Designing a minibinder against an archaeal thioredoxin-dependent peroxiredoxin

Target peroxiredoxin: MVLLKIGDKAPEFKLKDKEGKVHSLSKSKYKVVYFYPKDNTPGCTIEAKEFTSDLKEFEKLNIQVIGISGGDEKTKTKFCDKHNLKILLLSDIDFSVSKKYGVYGKRKFMGIEYLGISRITYVLDKSNKVIQVYDKVNPKNHSKEVLYFIQTL

Starting minibinder, 90 residues: NEEEEEKEEKKLRRFFRNFIKNLDELAKKYGLKTFSDYFILFIDAVERIFPNLSERVKRLFRRLLRELEEELEKRGIKEDGNPKDFYKFF

A model of the two together, with the target as the first chain:
Amino acid sequence: MVLLKIGDKAPEFKLKDKEGKVHSLSKSKYKVVYFYPKDNTPGCTIEAKEFTSDLKEFEKLNIQVIGISGGDEKTKTKFCDKHNLKILLLSDIDFSVSKKYGVYGKRKFMGIEYLGISRITYVLDKSNKVIQVYDKVNPKNHSKEVLYFIQTL
Amino acid sequence: NEEEEEKEEKKLRRFFRNFIKNLDELAKKYGLKTFSDYFILFIDAVERIFPNLSERVKRLFRRLLRELEEELEKRGIKEDGNPKDFYKFF
């Protein structure tokens, strides 16, 4: 599994939100594309809630924020409704997009192998070129970490 | 199915031992400072590694969360909320 690196062109995608509407990378000045392992876990919940809390600041800076995981639309609906999440969460049910972004595969943690999505965040510019990669994400304060980085650009 | 559950229990116990053994390294790597930081990392990892937990394995998981709480307390890690709130995720 090989992460995208700074300077790479991010793969295009078409993925459904909780209502079945198809979304892609926008023409926004910047895009934050974050991958999370599983809906409705503590870390994924905190991460999504903090991005929701900062959503107005991202919008003021013309930044699209997208979260991607393997859960289907029904799972995403329950997750969003339970926690009042307002950011765009997309379903990568077959993990094809996650594989293209290099964030899905066999990994090892504390001597245990697992298969799934790693918690990785990419920041993209207007042309969808990778300008930042976060590969050791603590979900607490991550939204502000990303926002601060973009504010320095 | 009984044999599968026993294998999952062994795997979860091994993961927990490794997690405890490496707490200092994990704290540096992920910037862990408070109870919630450690709980989030542990629970998210278990849910990632064990996508379908049987009731038998869930009971072990709950016991290990209490053990984690005790270990963090012994190390003087700062509490930043109610650790029991994390038991709601399983």

The site on the target includes a loop and helix running from Pro37 to Ile46, a hydrophobic patch made of Phe109, Met110, Ile112 and Tyr114, and the basic residues Arg107, Arg119 and Lys140. All structures and binding effects here are computed, not measured. Each mutant is made from the parent sequence, meaning the best design so far, and its substitutions are carried forward only where stated.

The first mutant has asparagine in place of Asp44 and glutamine in place of Glu47, both in binder helix 2. Asp44 forms a salt bridge with target Arg119 and hydrogen bonds to target Thr41 and the Gly43 backbone, while Glu47 rests against that same threonine. Predicted binding drops, and no reliable pose emerges. Losing the salt bridge is a likely cause, though the two substitutions are not tested apart.

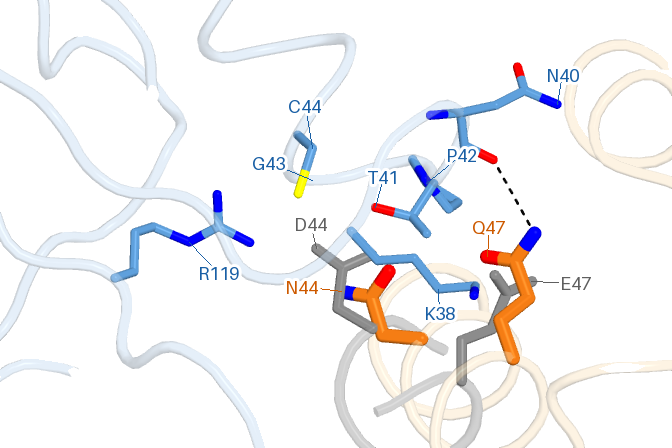
Asparagine and glutamine in place of binder Asp44 and Glu47 (old side chains gray, new ones orange), near target Thr41, Gly43 and Arg119 (blue). Throughout, dashed lines are the polar contacts of just the one model drawn; the description keeps to bonds found in a majority of the models.

The second mutant has isoleucine in place of Phe19, a helix 1 residue touching target Met110, and leucine in place of Asp44, the partner of target Arg119. The computed affinity is much lower, and the binder's position is uncertain. Leucine can make none of aspartate's polar side-chain contacts, which probably matters, but the smaller residue at position 19 may contribute.

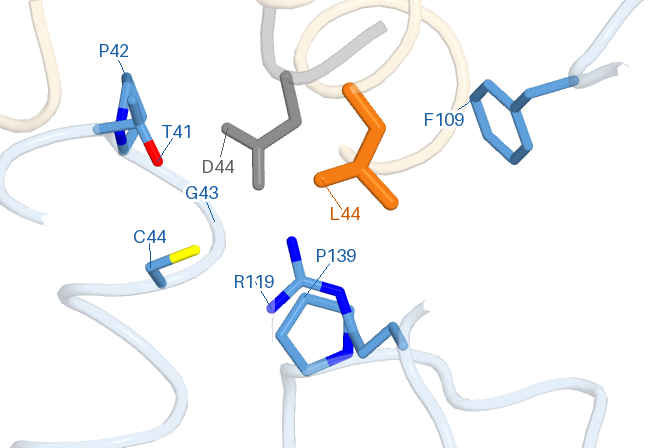
Leucine in place of binder Asp44, with target Thr41, Gly43 and Arg119.

Next comes glutamate in place of Ala45, which sits in helix 2 against target Phe109. The modelled complex seems more loosely bound and has no dependable geometry. In this parent sequence, the new charge may lie beside a hydrophobic ring without reaching a compensating partner on the target.

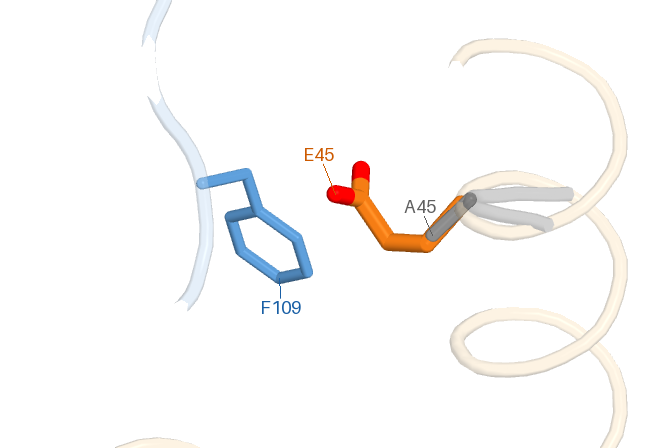
Glutamate in place of binder Ala45, overlaid on the parent pose beside target Phe109.

One helical turn along, serine goes in place of Ile49, which contacts target Ile112 and Tyr114. This is predicted to make a poorer binder than the parent sequence. The binder docks differently, and the serine keeps no lasting contact, suggesting that this patch needs a larger, nonpolar partner.

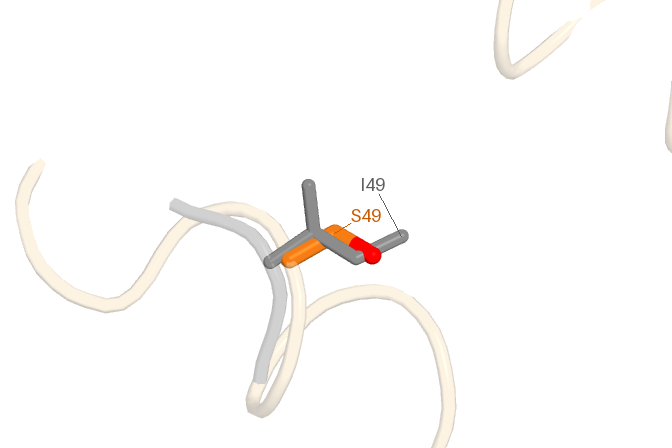
Serine in place of binder Ile49, with the parent binder overlaid on the mutant's pose.

The fifth mutant has histidine in place of Phe86, a helix 4 residue lying against target Pro42. Computationally, it binds less favorably than the parent sequence, and it cannot be placed with confidence. Proline packs well against aromatic faces, and the smaller, more polar histidine ring presumably serves it less well.

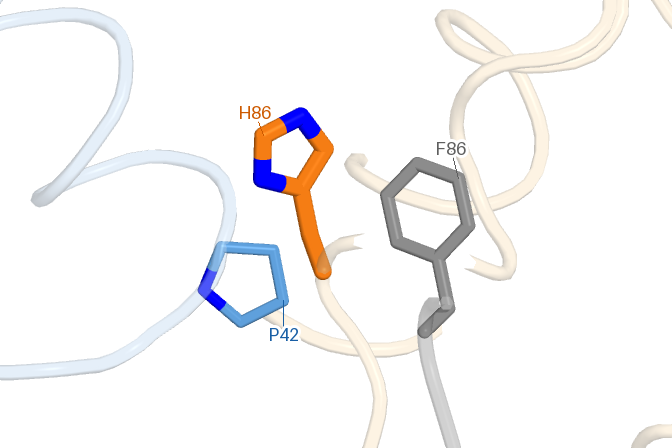
Histidine in place of binder Phe86, overlaid on the parent pose beside target Pro42.

Back in helix 2, a mutant combines glutamine in place of Ser36 with phenylalanine in place of Ile40. The serine hydrogen bonds to target Lys140, and the isoleucine nestles among target Pro42, Ile46, Pro139 and Lys140. Predicted binding drops sharply, leaving no trustworthy pose. Both replacements are larger, so either might crowd a closely fitted part of the interface.

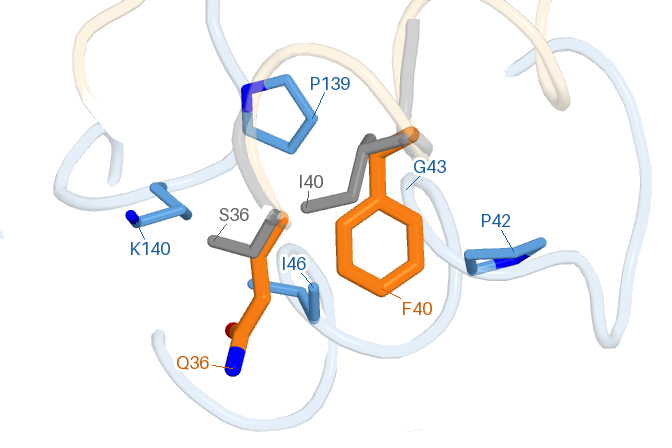
Glutamine and phenylalanine in place of binder Ser36 and Ile40, overlaid on the parent pose with target Pro42, Ile46, Pro139 and Lys140.

The loop after helix 1 receives glutamine in place of Tyr30 and tryptophan in place of Thr34. The tyrosine touches target Phe109 and hydrogen bonds through its backbone to target Asn138, while the threonine hydrogen bonds to target Lys140. The expected affinity is much lower. Tryptophan may be too bulky here, but the pose is too uncertain to show a cause.

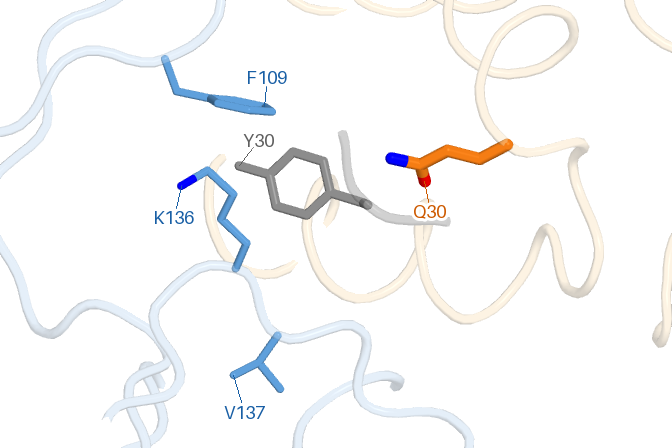
Glutamine in place of binder Tyr30, overlaid on the parent pose with target Phe109, Lys136 and Val137.

The eighth mutant has tyrosine in place of Asp37, which forms a salt bridge from helix 2 to target Lys140, and glutamate in place of Pro51, a loop residue that only grazes target Lys38. The modelled complex seems more loosely bound, and its arrangement is unclear. The lost charge pair is a plausible reason, although neither substitution is tested alone.

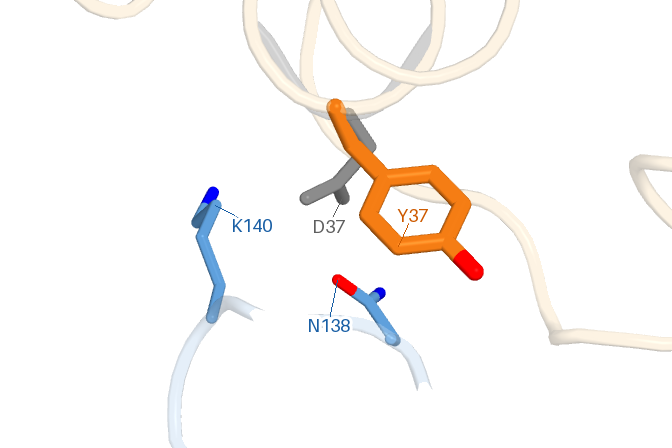
Tyrosine in place of binder Asp37, overlaid on the parent pose with target Asn138 and Lys140.

In helix 1, methionine goes in place of Leu26, which leans on target Phe109 and Met110. This is predicted to leave binding about the same, and the parent sequence is retained. Methionine touches the same residues, as might be expected of a hydrophobic side chain of similar size.

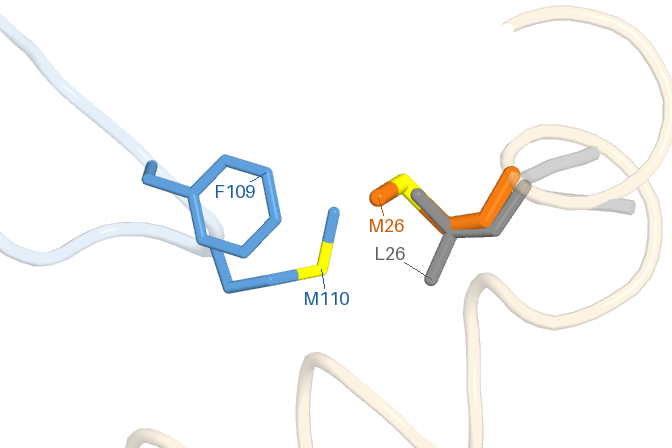
Methionine in place of binder Leu26, with target Phe109 and Met110.

The tenth mutant has proline in place of Tyr30, the loop residue contacting target Phe109 and Asn138, and tyrosine in place of Phe89, which covers target Asn40, Thr41 and Pro42 from helix 4. Computationally, it binds more favorably, and it becomes the parent sequence. Binder Tyr89 keeps the old ring's contacts, while Pro30 has no persistent ones. Elsewhere, the backbone of binder Glu47 gains a hydrogen bond to target Lys38, and some contacts with target Phe109 and Lys140 disappear. Proline may stiffen the loop, or tyrosine's hydroxyl may suit its partly polar surroundings, but the contacts do not settle the matter.

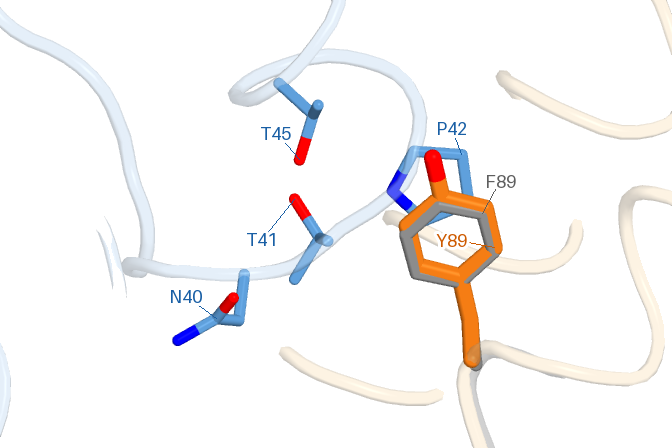
Tyrosine in place of binder Phe89, with target Asn40, Thr41, Pro42 and Thr45.

Next are threonine in place of Asp44, which engages target Thr41, Gly43 and Arg119, and methionine in place of Tyr89, which lies over target Asn40 to Pro42. Predicted binding drops steeply, with no convincing pose. As in the other mutants at position 44, the missing negative charge is a likely factor, though losing the aromatic ring could also be costly.

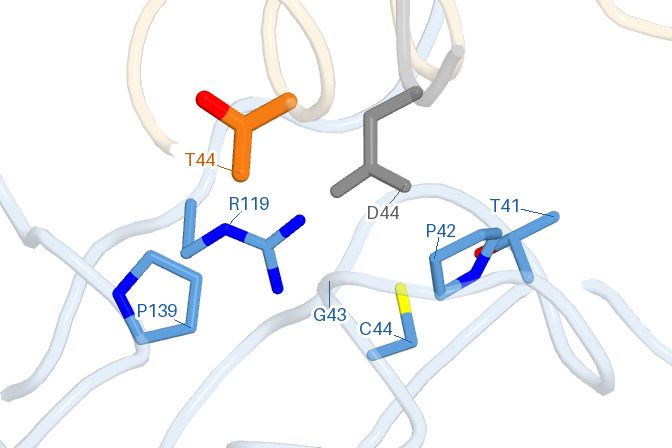
Threonine in place of binder Asp44, with target Thr41, Gly43 and Arg119.

The twelfth mutant has isoleucine in place of Phe15 and glutamine in place of Arg48. From helix 1, the phenylalanine contacts target Phe109, Met110 and Ile112. From helix 2, the arginine touches target Pro37 and Tyr114, hydrogen bonding to the latter, but lies close to the like charge of target Arg119. The computed affinity is higher, and both substitutions enter the parent sequence. Each new residue packs where its predecessor did, and binder Phe42 and Ile49 now reach target Phe109. Binder Thr34 regains a hydrogen bond to target Lys140, while binder Leu26 leaves target Met110. Relief of charge repulsion and repacking of the hydrophobic patch may both help.

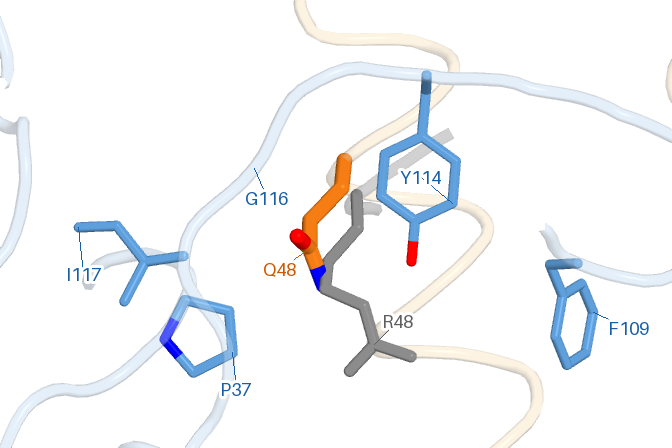
Glutamine in place of binder Arg48, with target Pro37, Phe109 and Tyr114.

Another mutant has aspartate in place of Asn22, which touches target Met110 from helix 1, and proline in place of Asp37, which now bonds to target Asn138 as well as Lys140. The modelled complex seems far more loosely bound. The new aspartate keeps its contact, but the proline only brushes target Asn138. Despite new contacts farther along helix 2, target Lys140 loses this salt bridge and its hydrogen bonds to binder Thr34 and Ser36. Proline may distort the helix as well as remove a charge, though a cost at position 22 cannot be excluded.

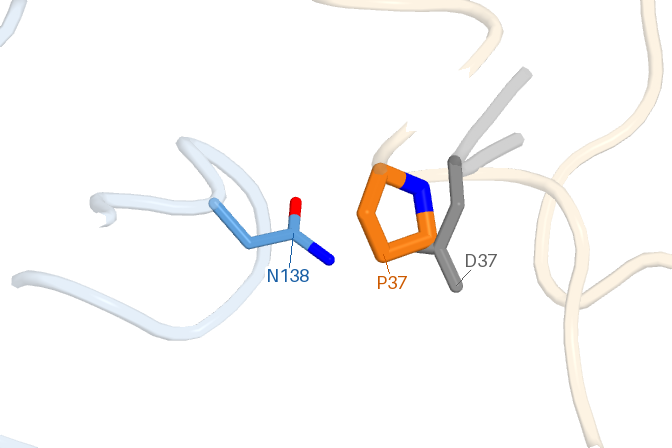
Proline in place of binder Asp37 near target Asn138, with the parent binder overlaid on the mutant's pose.

The fourteenth mutant has phenylalanine in place of Asp80, a loop residue that also forms a salt bridge with target Lys140. This is predicted to make a much poorer binder. The ring finds no stable partner on the target. A few contacts appear elsewhere, but binder Ile15 and Phe19 leave target Phe109, and binder Thr34 releases target Lys140. The salt bridge therefore seems to help position the wider interface.

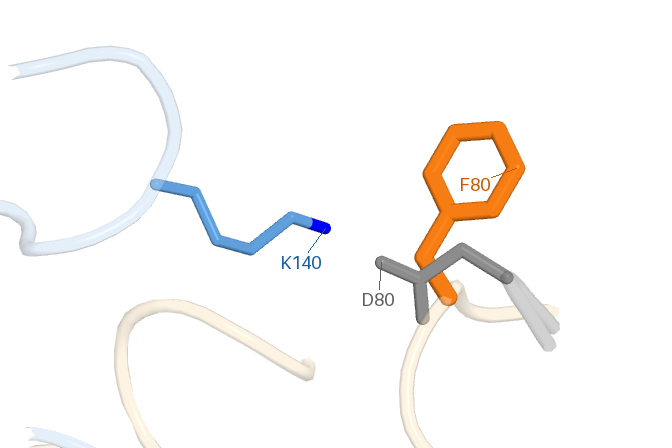
Phenylalanine in place of binder Asp80, with target Lys140.

Glutamate in place of Ala45, which still touches target Phe109, is then tried in the current parent sequence. Computationally, this mutant binds more favorably, and the substitution is kept. The glutamate retains that contact while adding a salt bridge to target Arg107 and a hydrogen bond to target Tyr114. Its earlier, opposite result may reflect binder Arg48, one turn away, which could have competed for the glutamate or for the space beside target Tyr114. The two parent sequences also differ at positions 15, 30 and 89, so this remains an inference.

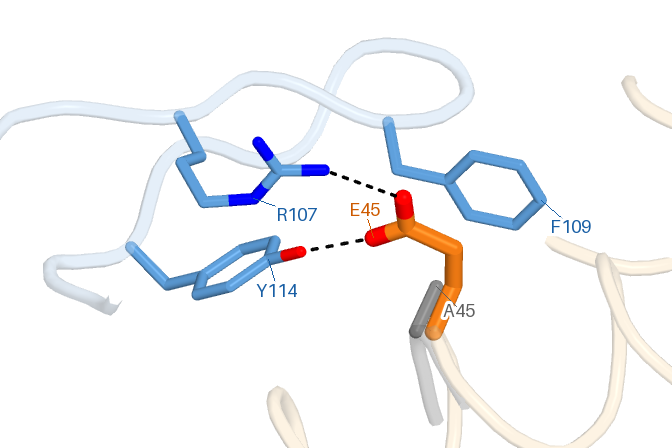
Glutamate in place of binder Ala45, with target Arg107, Phe109 and Tyr114.

The best design overall carries Ile15, Pro30, Glu45, Gln48 and Tyr89. It is predicted to bind far better than the starting minibinder, and its interface is modelled with confidence.

Final sequence: NEEEEEKEEKKLRRIFRNFIKNLDELAKKPGLKTFSDYFILFIDEVEQIFPNLSERVKRLFRRLLRELEEELEKRGIKEDGNPKDFYKYF

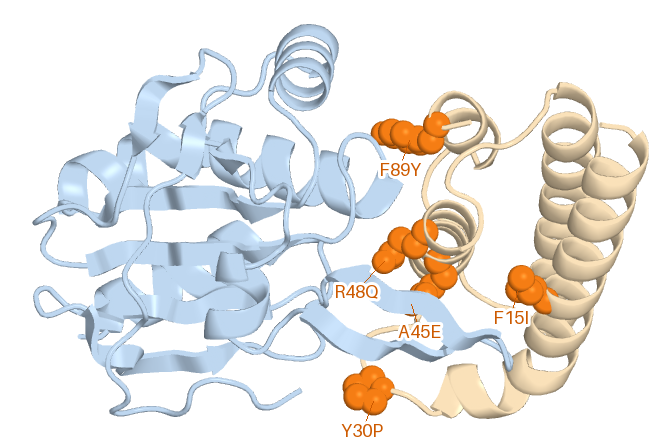
The whole final complex, with the target pale blue, the binder pale orange and side chains that differ from the start as orange spheres.

The predictions favor a binder whose helix 2 carries much of the interface and whose acidic side chains meet the target's basic ones. Binder Asp44 pairs with target Arg119, and binder Asp37 and Asp80, assisted by Ser36, hold target Lys140. Binder Glu45 pairs with target Arg107, but it is favored only in the background that includes a neutral Gln48.

Around these charges, the predictions favor close nonpolar packing. Binder Ile15, Phe19, Leu41, Phe42 and Ile49 cover the patch around target Phe109, binder Ile40 fits against target Ile46, and aromatic rings at binder positions 86 and 89 lie against target Pro42. They disfavor removing the paired acids, putting a small polar residue at position 49 or making the ring at 86 more polar. Less certainly, because the evidence comes from double mutants, they also disfavor added bulk at positions 34, 36 and 40, proline within helix 2 and a positive charge beside target Arg119.